# Design review: a minibinder against ClpS

Target, the ATP-dependent Clp protease adapter protein ClpS from Alkalispirochaeta: MGRTESPDRAVDRAIRELVQEPKRYRVILHNDNYTTMDFVVEVLRLVFHKSPVESHAIMMKIHKTGQGIVGVYSYDIAATRAARTRSLAKEGGYPLKCTIEEVS

Starting binder, 94 residues: MTAEELRRFLEEKAERGEPFNFREFEEVLEVVAELVGDEELAERLALEAVMSIREYGLAEDAEDFGVDVSEVDPEDPGSGAKFMLLILERLEAR

Modelled complex:
């Protein structure tokens, strides 16, 4: 025995279904043996706008665990910041890997 | 890597003035951790030498071992390696 939804709730649900919340993406930096610690901190500060203290903490997490989440953004922001990170790494000659993945 | 091998590496690093990569940092950390017997303290000491002196001019844990930040010039690109050599000297003197 189901209940019918009120007209106002039906409209609200329809609006939410039409305007789905944008998917979120996490940006991930990966550890390697050859990228300098200074460069990782520089990227975190310049591309991801982290404070100096937070940049050091994330850099150490990448080292200790093999990778670290740098931030969670809309697709366009995540892709742009990942692309800038890869460009800076290429210019500096570093193998720093930067990936994005959808937050489920 | 032995402490003697690490000392020679750090002397070369200081002369060249090159920043530390993650492999180099791990080698420092391994030796320091063996000497202090405390992985968390070793991590703080190594990070103070390779990063914090240049960024903040601070080395609180190293100062407990009698190493003065004023013994190195933070604008010297070799300062991190030089400071780590001082830390090693104090740790081996215990």
């Amino acid at each position: 025995m189901g209940r019918t939804e009120s007209p106002d709730r039906a409209v609200d649900r329809a609006i939410r279904e039409l305007v789905q919340e944008p998917k979120r993406y996490r940006v991930i930096l990966h550890n390697d043996n050859y990228t300098t610690m200074d460069f990782v901190v520089e990227v975190l500060r310049l591309v991801f706008h982290k404070s100096p203290v937070e940049s050091h903490a994330i850099m150490m997490k990448i080292h200790k665990t093999g990778q670290g989440i740098v931030g969670v953004y809309s697709y366009d922001i995540a892709a742009t910041r990942a692309a800038r990170t890869r460009s800076l790494a290429k210019e500096g000659g570093y193998p720093l890997k930067c990936t994005i993945e959808e937050v489920s | 890597m032995t402490a003697e091998e690490l000392r020679r590496f750090l002397e070369e690093k200081a002369e060249r003035g090159e920043p530390f990569n993650f492999r180099e940092f791990e080698e420092v950390l391994e030796v320091v951790a063996e000497l202090v017997g405390d992985e968390e303290l070793a991590e703080r000491l190594a990070l103070e030498a390779v990063m914090s002196i240049r960024e903040y001019g601070l080395a609180e844990d190293a100062e407990d071992f009698g190493v003065d930040v004023s013994e190195v010039d933070p604008e010297d690109p070799g300062s991190g390696a030089k400071f780590m050599l001082l830390i090693l000297e104090r740790l081996e003197a215990r």

The site on ClpS combines a polar loop (N33 to T36) with a helical surface rich in methionine (M37, M59 and M60), accompanied by H56, H63, acidic D38 and basic K64. The binder meets it with a loop (P19 to N21), helix 2 (including F22 to E26) and helix 3 (including E43 to Y56).

All structures and effects on binding described here come from computation, not experiment. Each mutant is made from the best design so far, initially the starting binder, and compared with it. Substitutions are always in the binder, and ClpS residues are labelled as the target's.

## 1. R23E

R23E is predicted to weaken binding greatly. Both arginine and glutamate at this helix 2 position rest against target N33, so the contacts do not explain the loss. The charge reversal may be unfavorable near acidic target D32.

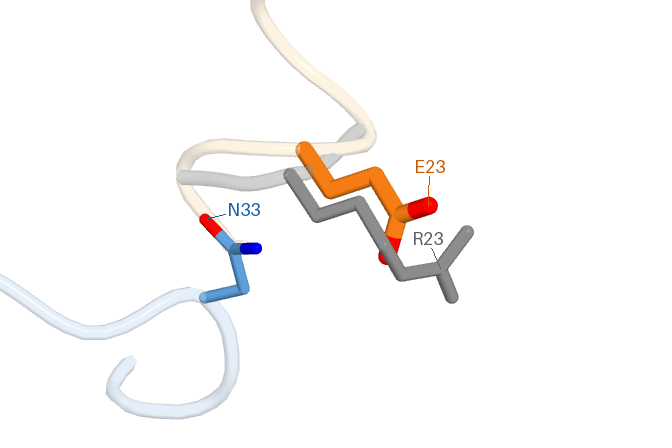
R23E beside target N33, with the old side chain in gray, the new one in orange and target residues in blue. Only one of the repeated predictions is pictured each time, with dashes for its possible hydrogen bonds; only those that persist from model to model count as bonds in the text.

## 2. F20M and E43Q

Together, F20M and E43Q are expected to hurt badly. Originally, loop residue F20 forms a backbone hydrogen bond with target M37, while E43 in helix 3 touches target M60 and forms a salt bridge with target K64. The mutant cannot be placed reliably. Neutral glutamine cannot keep the salt bridge, but either substitution could be responsible.

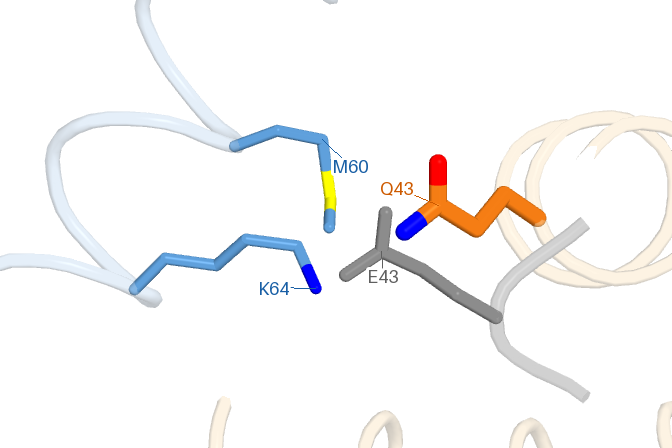
E43Q with target M60 and K64.

## 3. F22P and F25Y

Predicted binding falls sharply with F22P and F25Y, both in helix 2. F22 lies against target M37, V40, M59 and H63 and hydrogen bonds through its backbone to target T35. Proline, lacking both the aromatic ring and the amide hydrogen, touches only target N33 and M37. Y25 keeps the contacts of F25 with target M37, M60 and H63, which makes proline the likelier cause, although helix 3 contacts also shift.

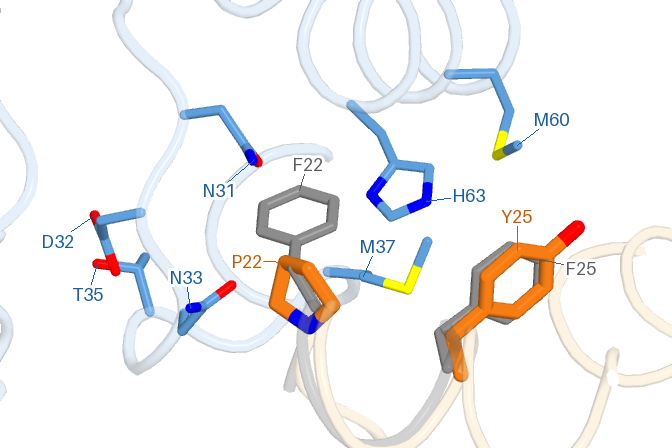
F22P and F25Y with target N33, T35, M37, M60 and H63.

## 4. E43K

E43K is predicted to weaken binding severely. Lysine still reaches target M60, but it puts a positive charge beside target K64. Trading a salt bridge for repulsion probably accounts for the loss.

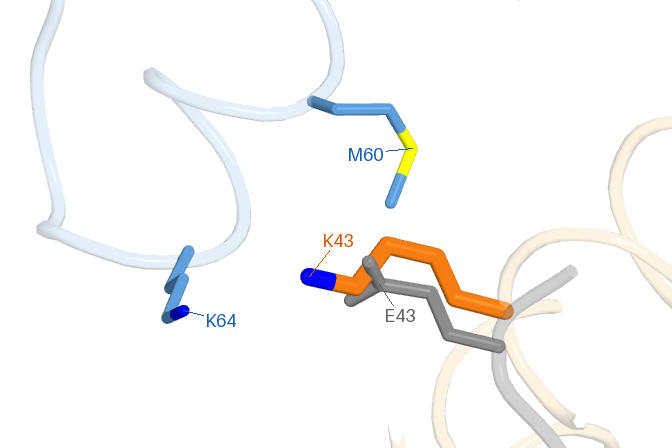
E43K next to target M60 and K64.

## 5. F25Y and Y56H

Combining F25Y with Y56H is expected to hurt. Y25 retains its neighbors, whereas histidine at binder position 56 loses the tyrosine's contacts with target P52 and H56. Elsewhere in helix 3, E43 and L47 leave target M60, and R54 loses its salt bridge to target D38. This suggests a loosened helix, though neither substitution is isolated.

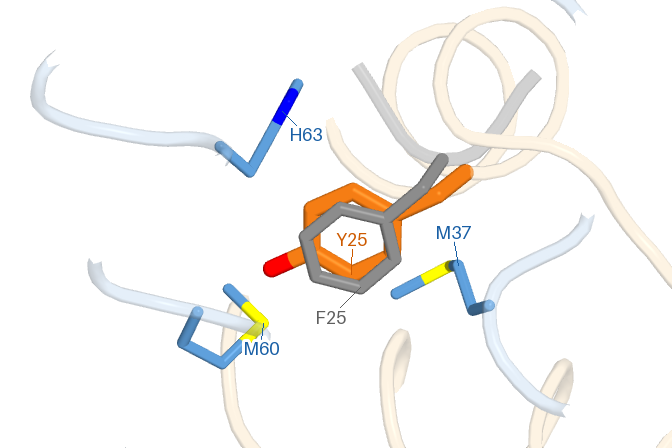
F25Y among target M37, M60 and H63.

## 6. N21F and E26Y

N21F with E26Y gives much weaker predicted binding. Loop residue N21 originally sits against target N33 and Y34, and E26 in helix 2 hydrogen bonds to target H63. Bulky aromatic rings may fit these polar contacts poorly, but there is no dependable model of the complex to confirm it.

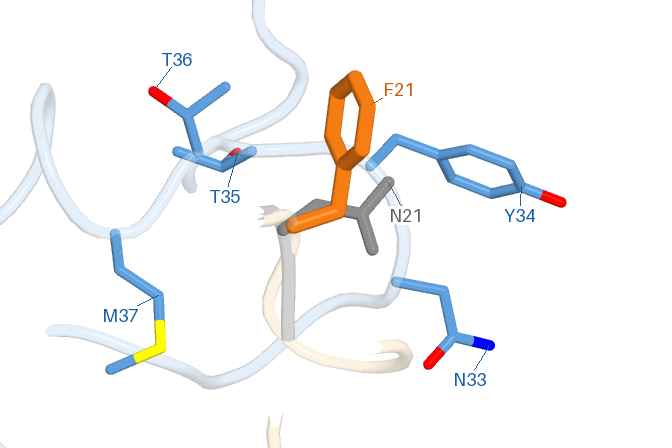
N21F alongside target N33 to M37.

## 7. F22L and R23Y

The pair F22L and R23Y is expected to hurt greatly. Leucine stays hydrophobic but gives up the flat ring lying among target M37, V40, M59 and H63, while tyrosine removes a positive charge beside target N33. The mutant's placement is uncertain, so its new contacts are unknown.

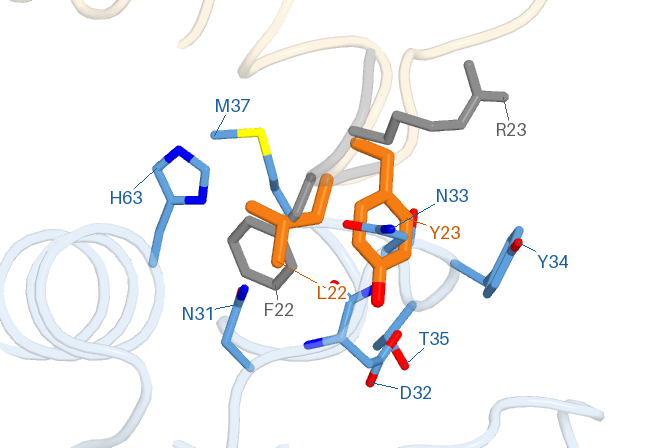
F22L and R23Y laid onto the earlier design's pose, near target N33, T35, M37 and H63.

## 8. F20L

F20L alone is predicted to weaken binding sharply. No reliable bound arrangement emerges. Since F20 contacts target M37 through its backbone, the contacts leave the side chain's importance unexplained. The ring may help hold the binder's loop in shape.

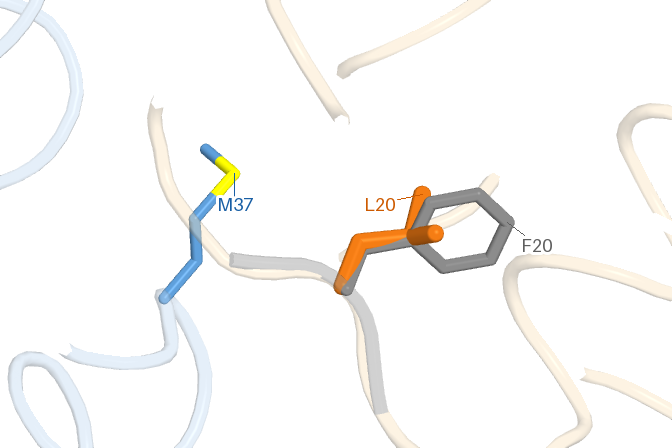
F20L beside target M37.

## 9. P19Q and V50R

A large loss of binding is predicted for P19Q with V50R. Loop residue P19 originally touches target T36, and V50 in helix 3 touches target M37, but the mutant has no trustworthy position on ClpS. A more flexible loop or a bulky charge against methionine could each be to blame.

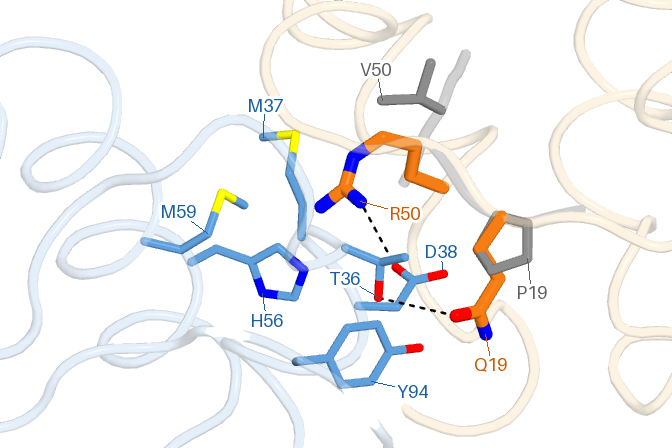
P19Q and V50R with target T36, M37, D38, H56 and M59.

## 10. F22P

On its own, F22P is expected to hurt severely. The complex cannot be modelled with confidence, and the result shows that proline does not need F25Y to cause a large loss. Removing the ring from target M37, V40, M59 and H63 and constraining the backbone beside target T35 may both contribute.

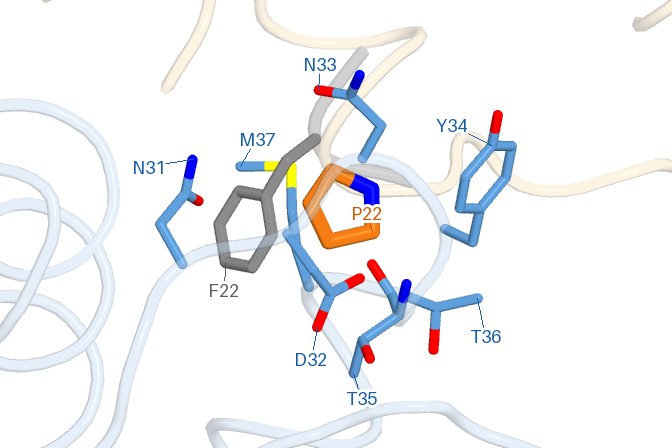
F22P laid onto the earlier design's pose, alongside target N31 to M37.

## 11. F22Y and Y56L

F22Y plus Y56L is predicted to weaken binding greatly. Y22 keeps the ring's contacts but loses the backbone bond to target T35. L56 touches target H56 but not P52, and the salt bridge from R54 to target D38 disappears. The added hydroxyl at 22 may suit its largely nonpolar surroundings poorly, though the two effects cannot be separated.

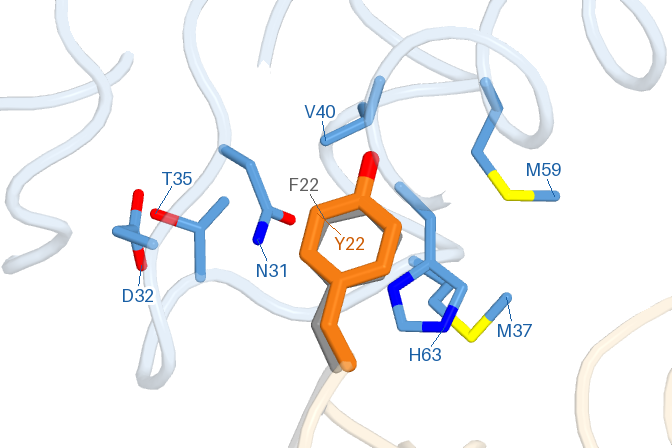
F22Y among target T35, M37, V40, M59 and H63.

## 12. E43F

Binding is expected to suffer heavily from E43F. Phenylalanine lies against target M60 and K64 but cannot form the salt bridge. Together with the lysine and glutamine mutants, this suggests that negative charge matters more here than hydrophobic contact.

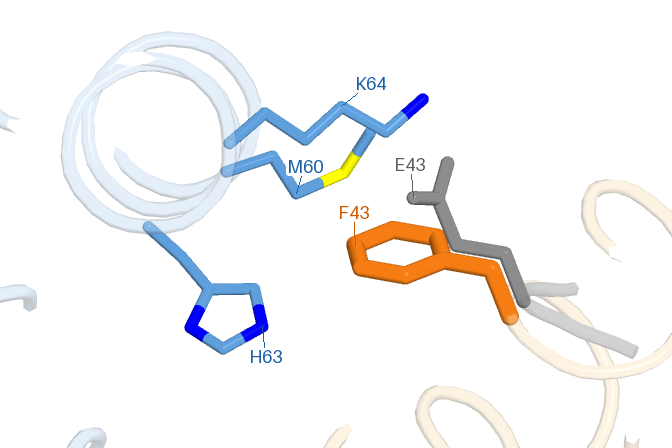
E43F with target M60, H63 and K64.

## 13. F22Y and Y56M

F22Y with Y56M is expected to hurt badly. Y22 gains a hydrogen bond to the backbone of target M59 but loses its contact with target V40 and its backbone bond to target T35. M56 keeps only target H56. The new bond apparently does not make up for the pair's other effects.

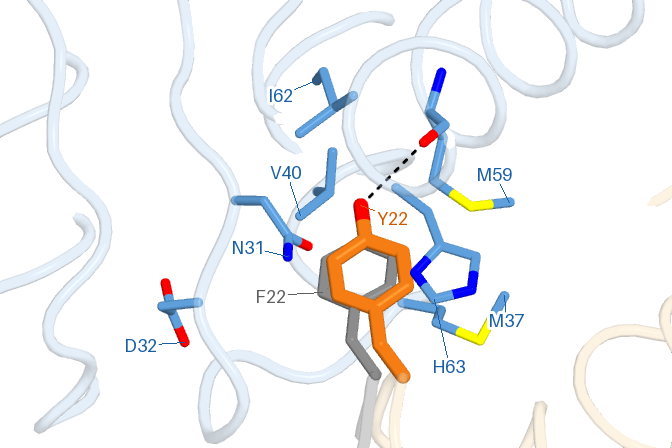
F22Y with target M37, V40, M59, I62 and H63.

## 14. E26S and Y56I

E26S with Y56I is predicted to strengthen binding, and both are carried forward in the best design so far. Serine preserves the hydrogen bond to target H63 with a shorter, neutral side chain. Isoleucine touches target H56 but not P52, and P19 gains contact with target D38. The smaller residues may let the binder settle better, although the contacts offer no clear explanation.

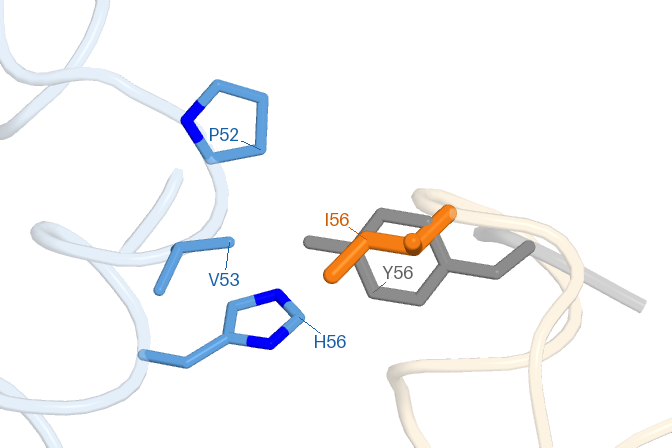
Y56I near target P52, V53 and H56.

## 15. I56Y

I56Y, which restores tyrosine while keeping S26, is expected to hurt. Tyrosine regains target P52 and L47 reaches target H56, but E55 loses a hydrogen bond to target H56 and P19 leaves target D38. Isoleucine therefore contributes in this background, perhaps by accommodating neighboring contacts, and it stays. The separate value of S26 remains unknown.

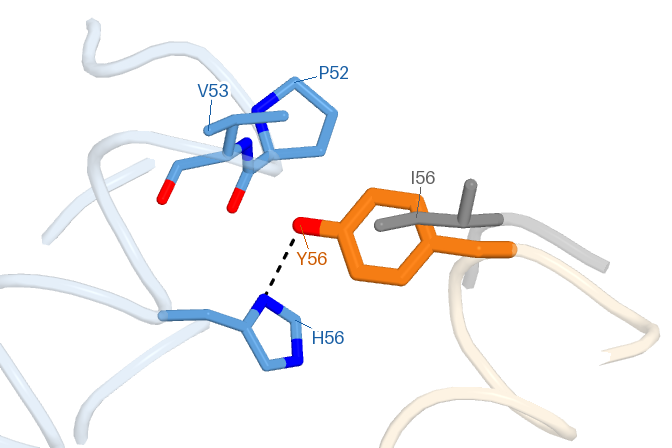
I56Y near target P52, V53 and H56.

## 16. F20Y and V50Y

Predicted binding drops steeply with F20Y and V50Y. Y20 keeps the backbone bond to target M37. Y50 trades valine's contact with target M37 for target D38 and H56, hydrogen bonding to the aspartate. Meanwhile, M51 leaves target M37, and hydrogen bonds from R23 to target N33 and S26 to target H63 disappear. The larger residue at 50 may displace the binder, but Y20 could also contribute.

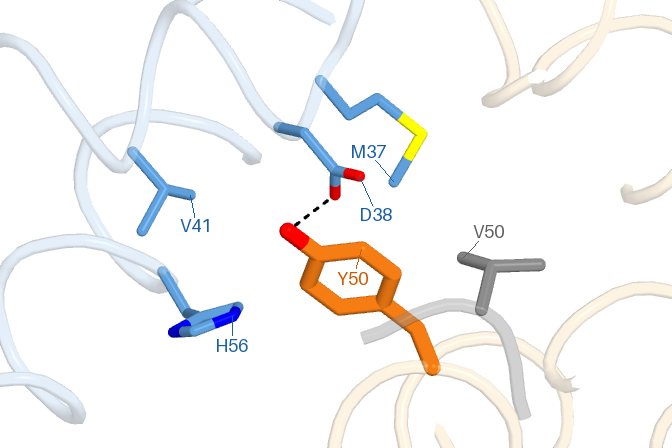
V50Y among target M37, D38, V41 and H56.

## 17. L47W

L47W is expected to help, and it joins E26S and Y56I in the best design so far. Leucine at this helix 3 position touches only target M60, whereas tryptophan spans target M37, H56, M59 and M60. Its broad ring probably suits the flexible, polarizable methionines.

N21 also gains a hydrogen bond to the backbone of target N33, while P19 leaves target D38. F22 picks up target N31 and I62, giving up target V40 and the backbone bond to target T35, so that bond appears dispensable here.

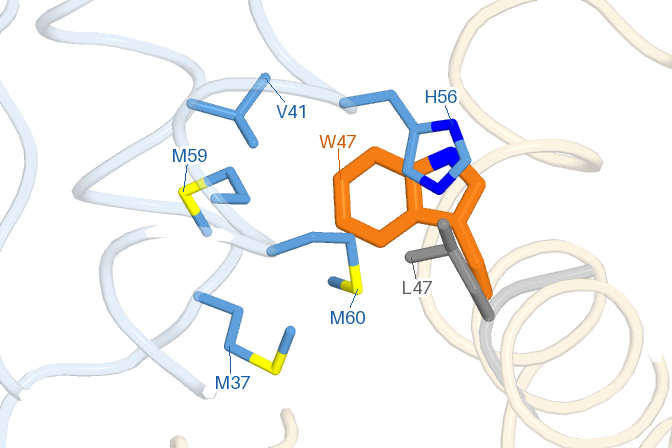
L47W among target M37, V41, H56, M59 and M60.

## 18. F20T

F20T is predicted to weaken binding greatly and is not kept. The backbone bond to target M37 survives, F22 regains target T35 and V40, and S26 hydrogen bonds to target H63. However, packing is lost between N21 and target N33, F22 and target H63, and W47 and target M37. As with F20L, this suggests that phenylalanine helps position the surrounding interface.

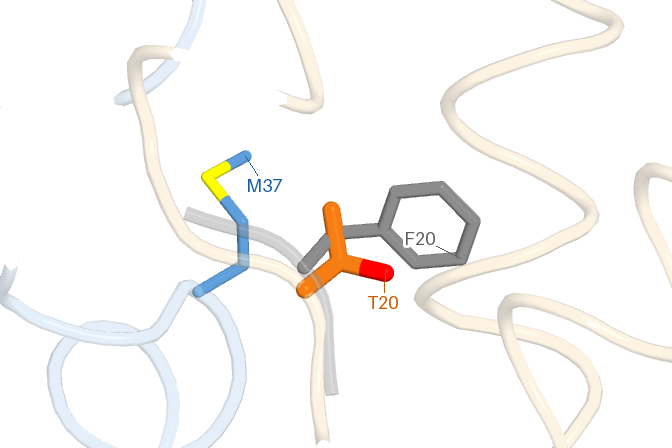
F20T beside target M37.

## The resulting design

The best design overall carries E26S, L47W and Y56I and is predicted to bind far more strongly than the starting binder.

Final sequence: MTAEELRRFLEEKAERGEPFNFREFSEVLEVVAELVGDEELAERLAWEAVMSIREIGLAEDAEDFGVDVSEVDPEDPGSGAKFMLLILERLEAR

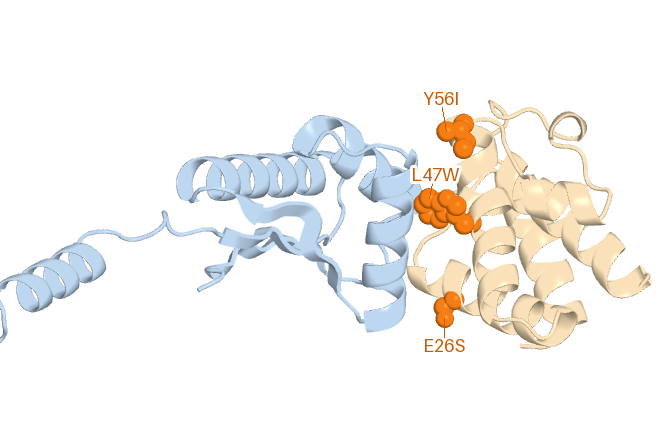
The whole final complex, with the target in pale blue, the binder in pale orange and side chains that differ from the start as orange spheres.

## What ClpS wants from a binder

The predictions favor broad hydrophobic coverage of target M37, M59 and M60, supplied by aromatic F22, F25 and W47, with V50 and M51 also covering target M37. They favor phenylalanine at 20, even though its direct contact is through the backbone. Complementary charges flank this core: E43 pairs with target K64, and R54, never itself substituted, pairs with target D38. At 56, compact isoleucine is preferred to tyrosine when small, polar serine occupies 26.

Single substitutions argue against leucine or threonine at 20, proline at 22, glutamate at 23, and lysine or phenylalanine at 43. Tyrosine at 22 or 25 and bulky residues at 50 also look unfavorable, though only paired substitutions support this. Overall, the predictions favor preserving the loop and the charge pairs while extending aromatic contact over the target's methionines from position 47.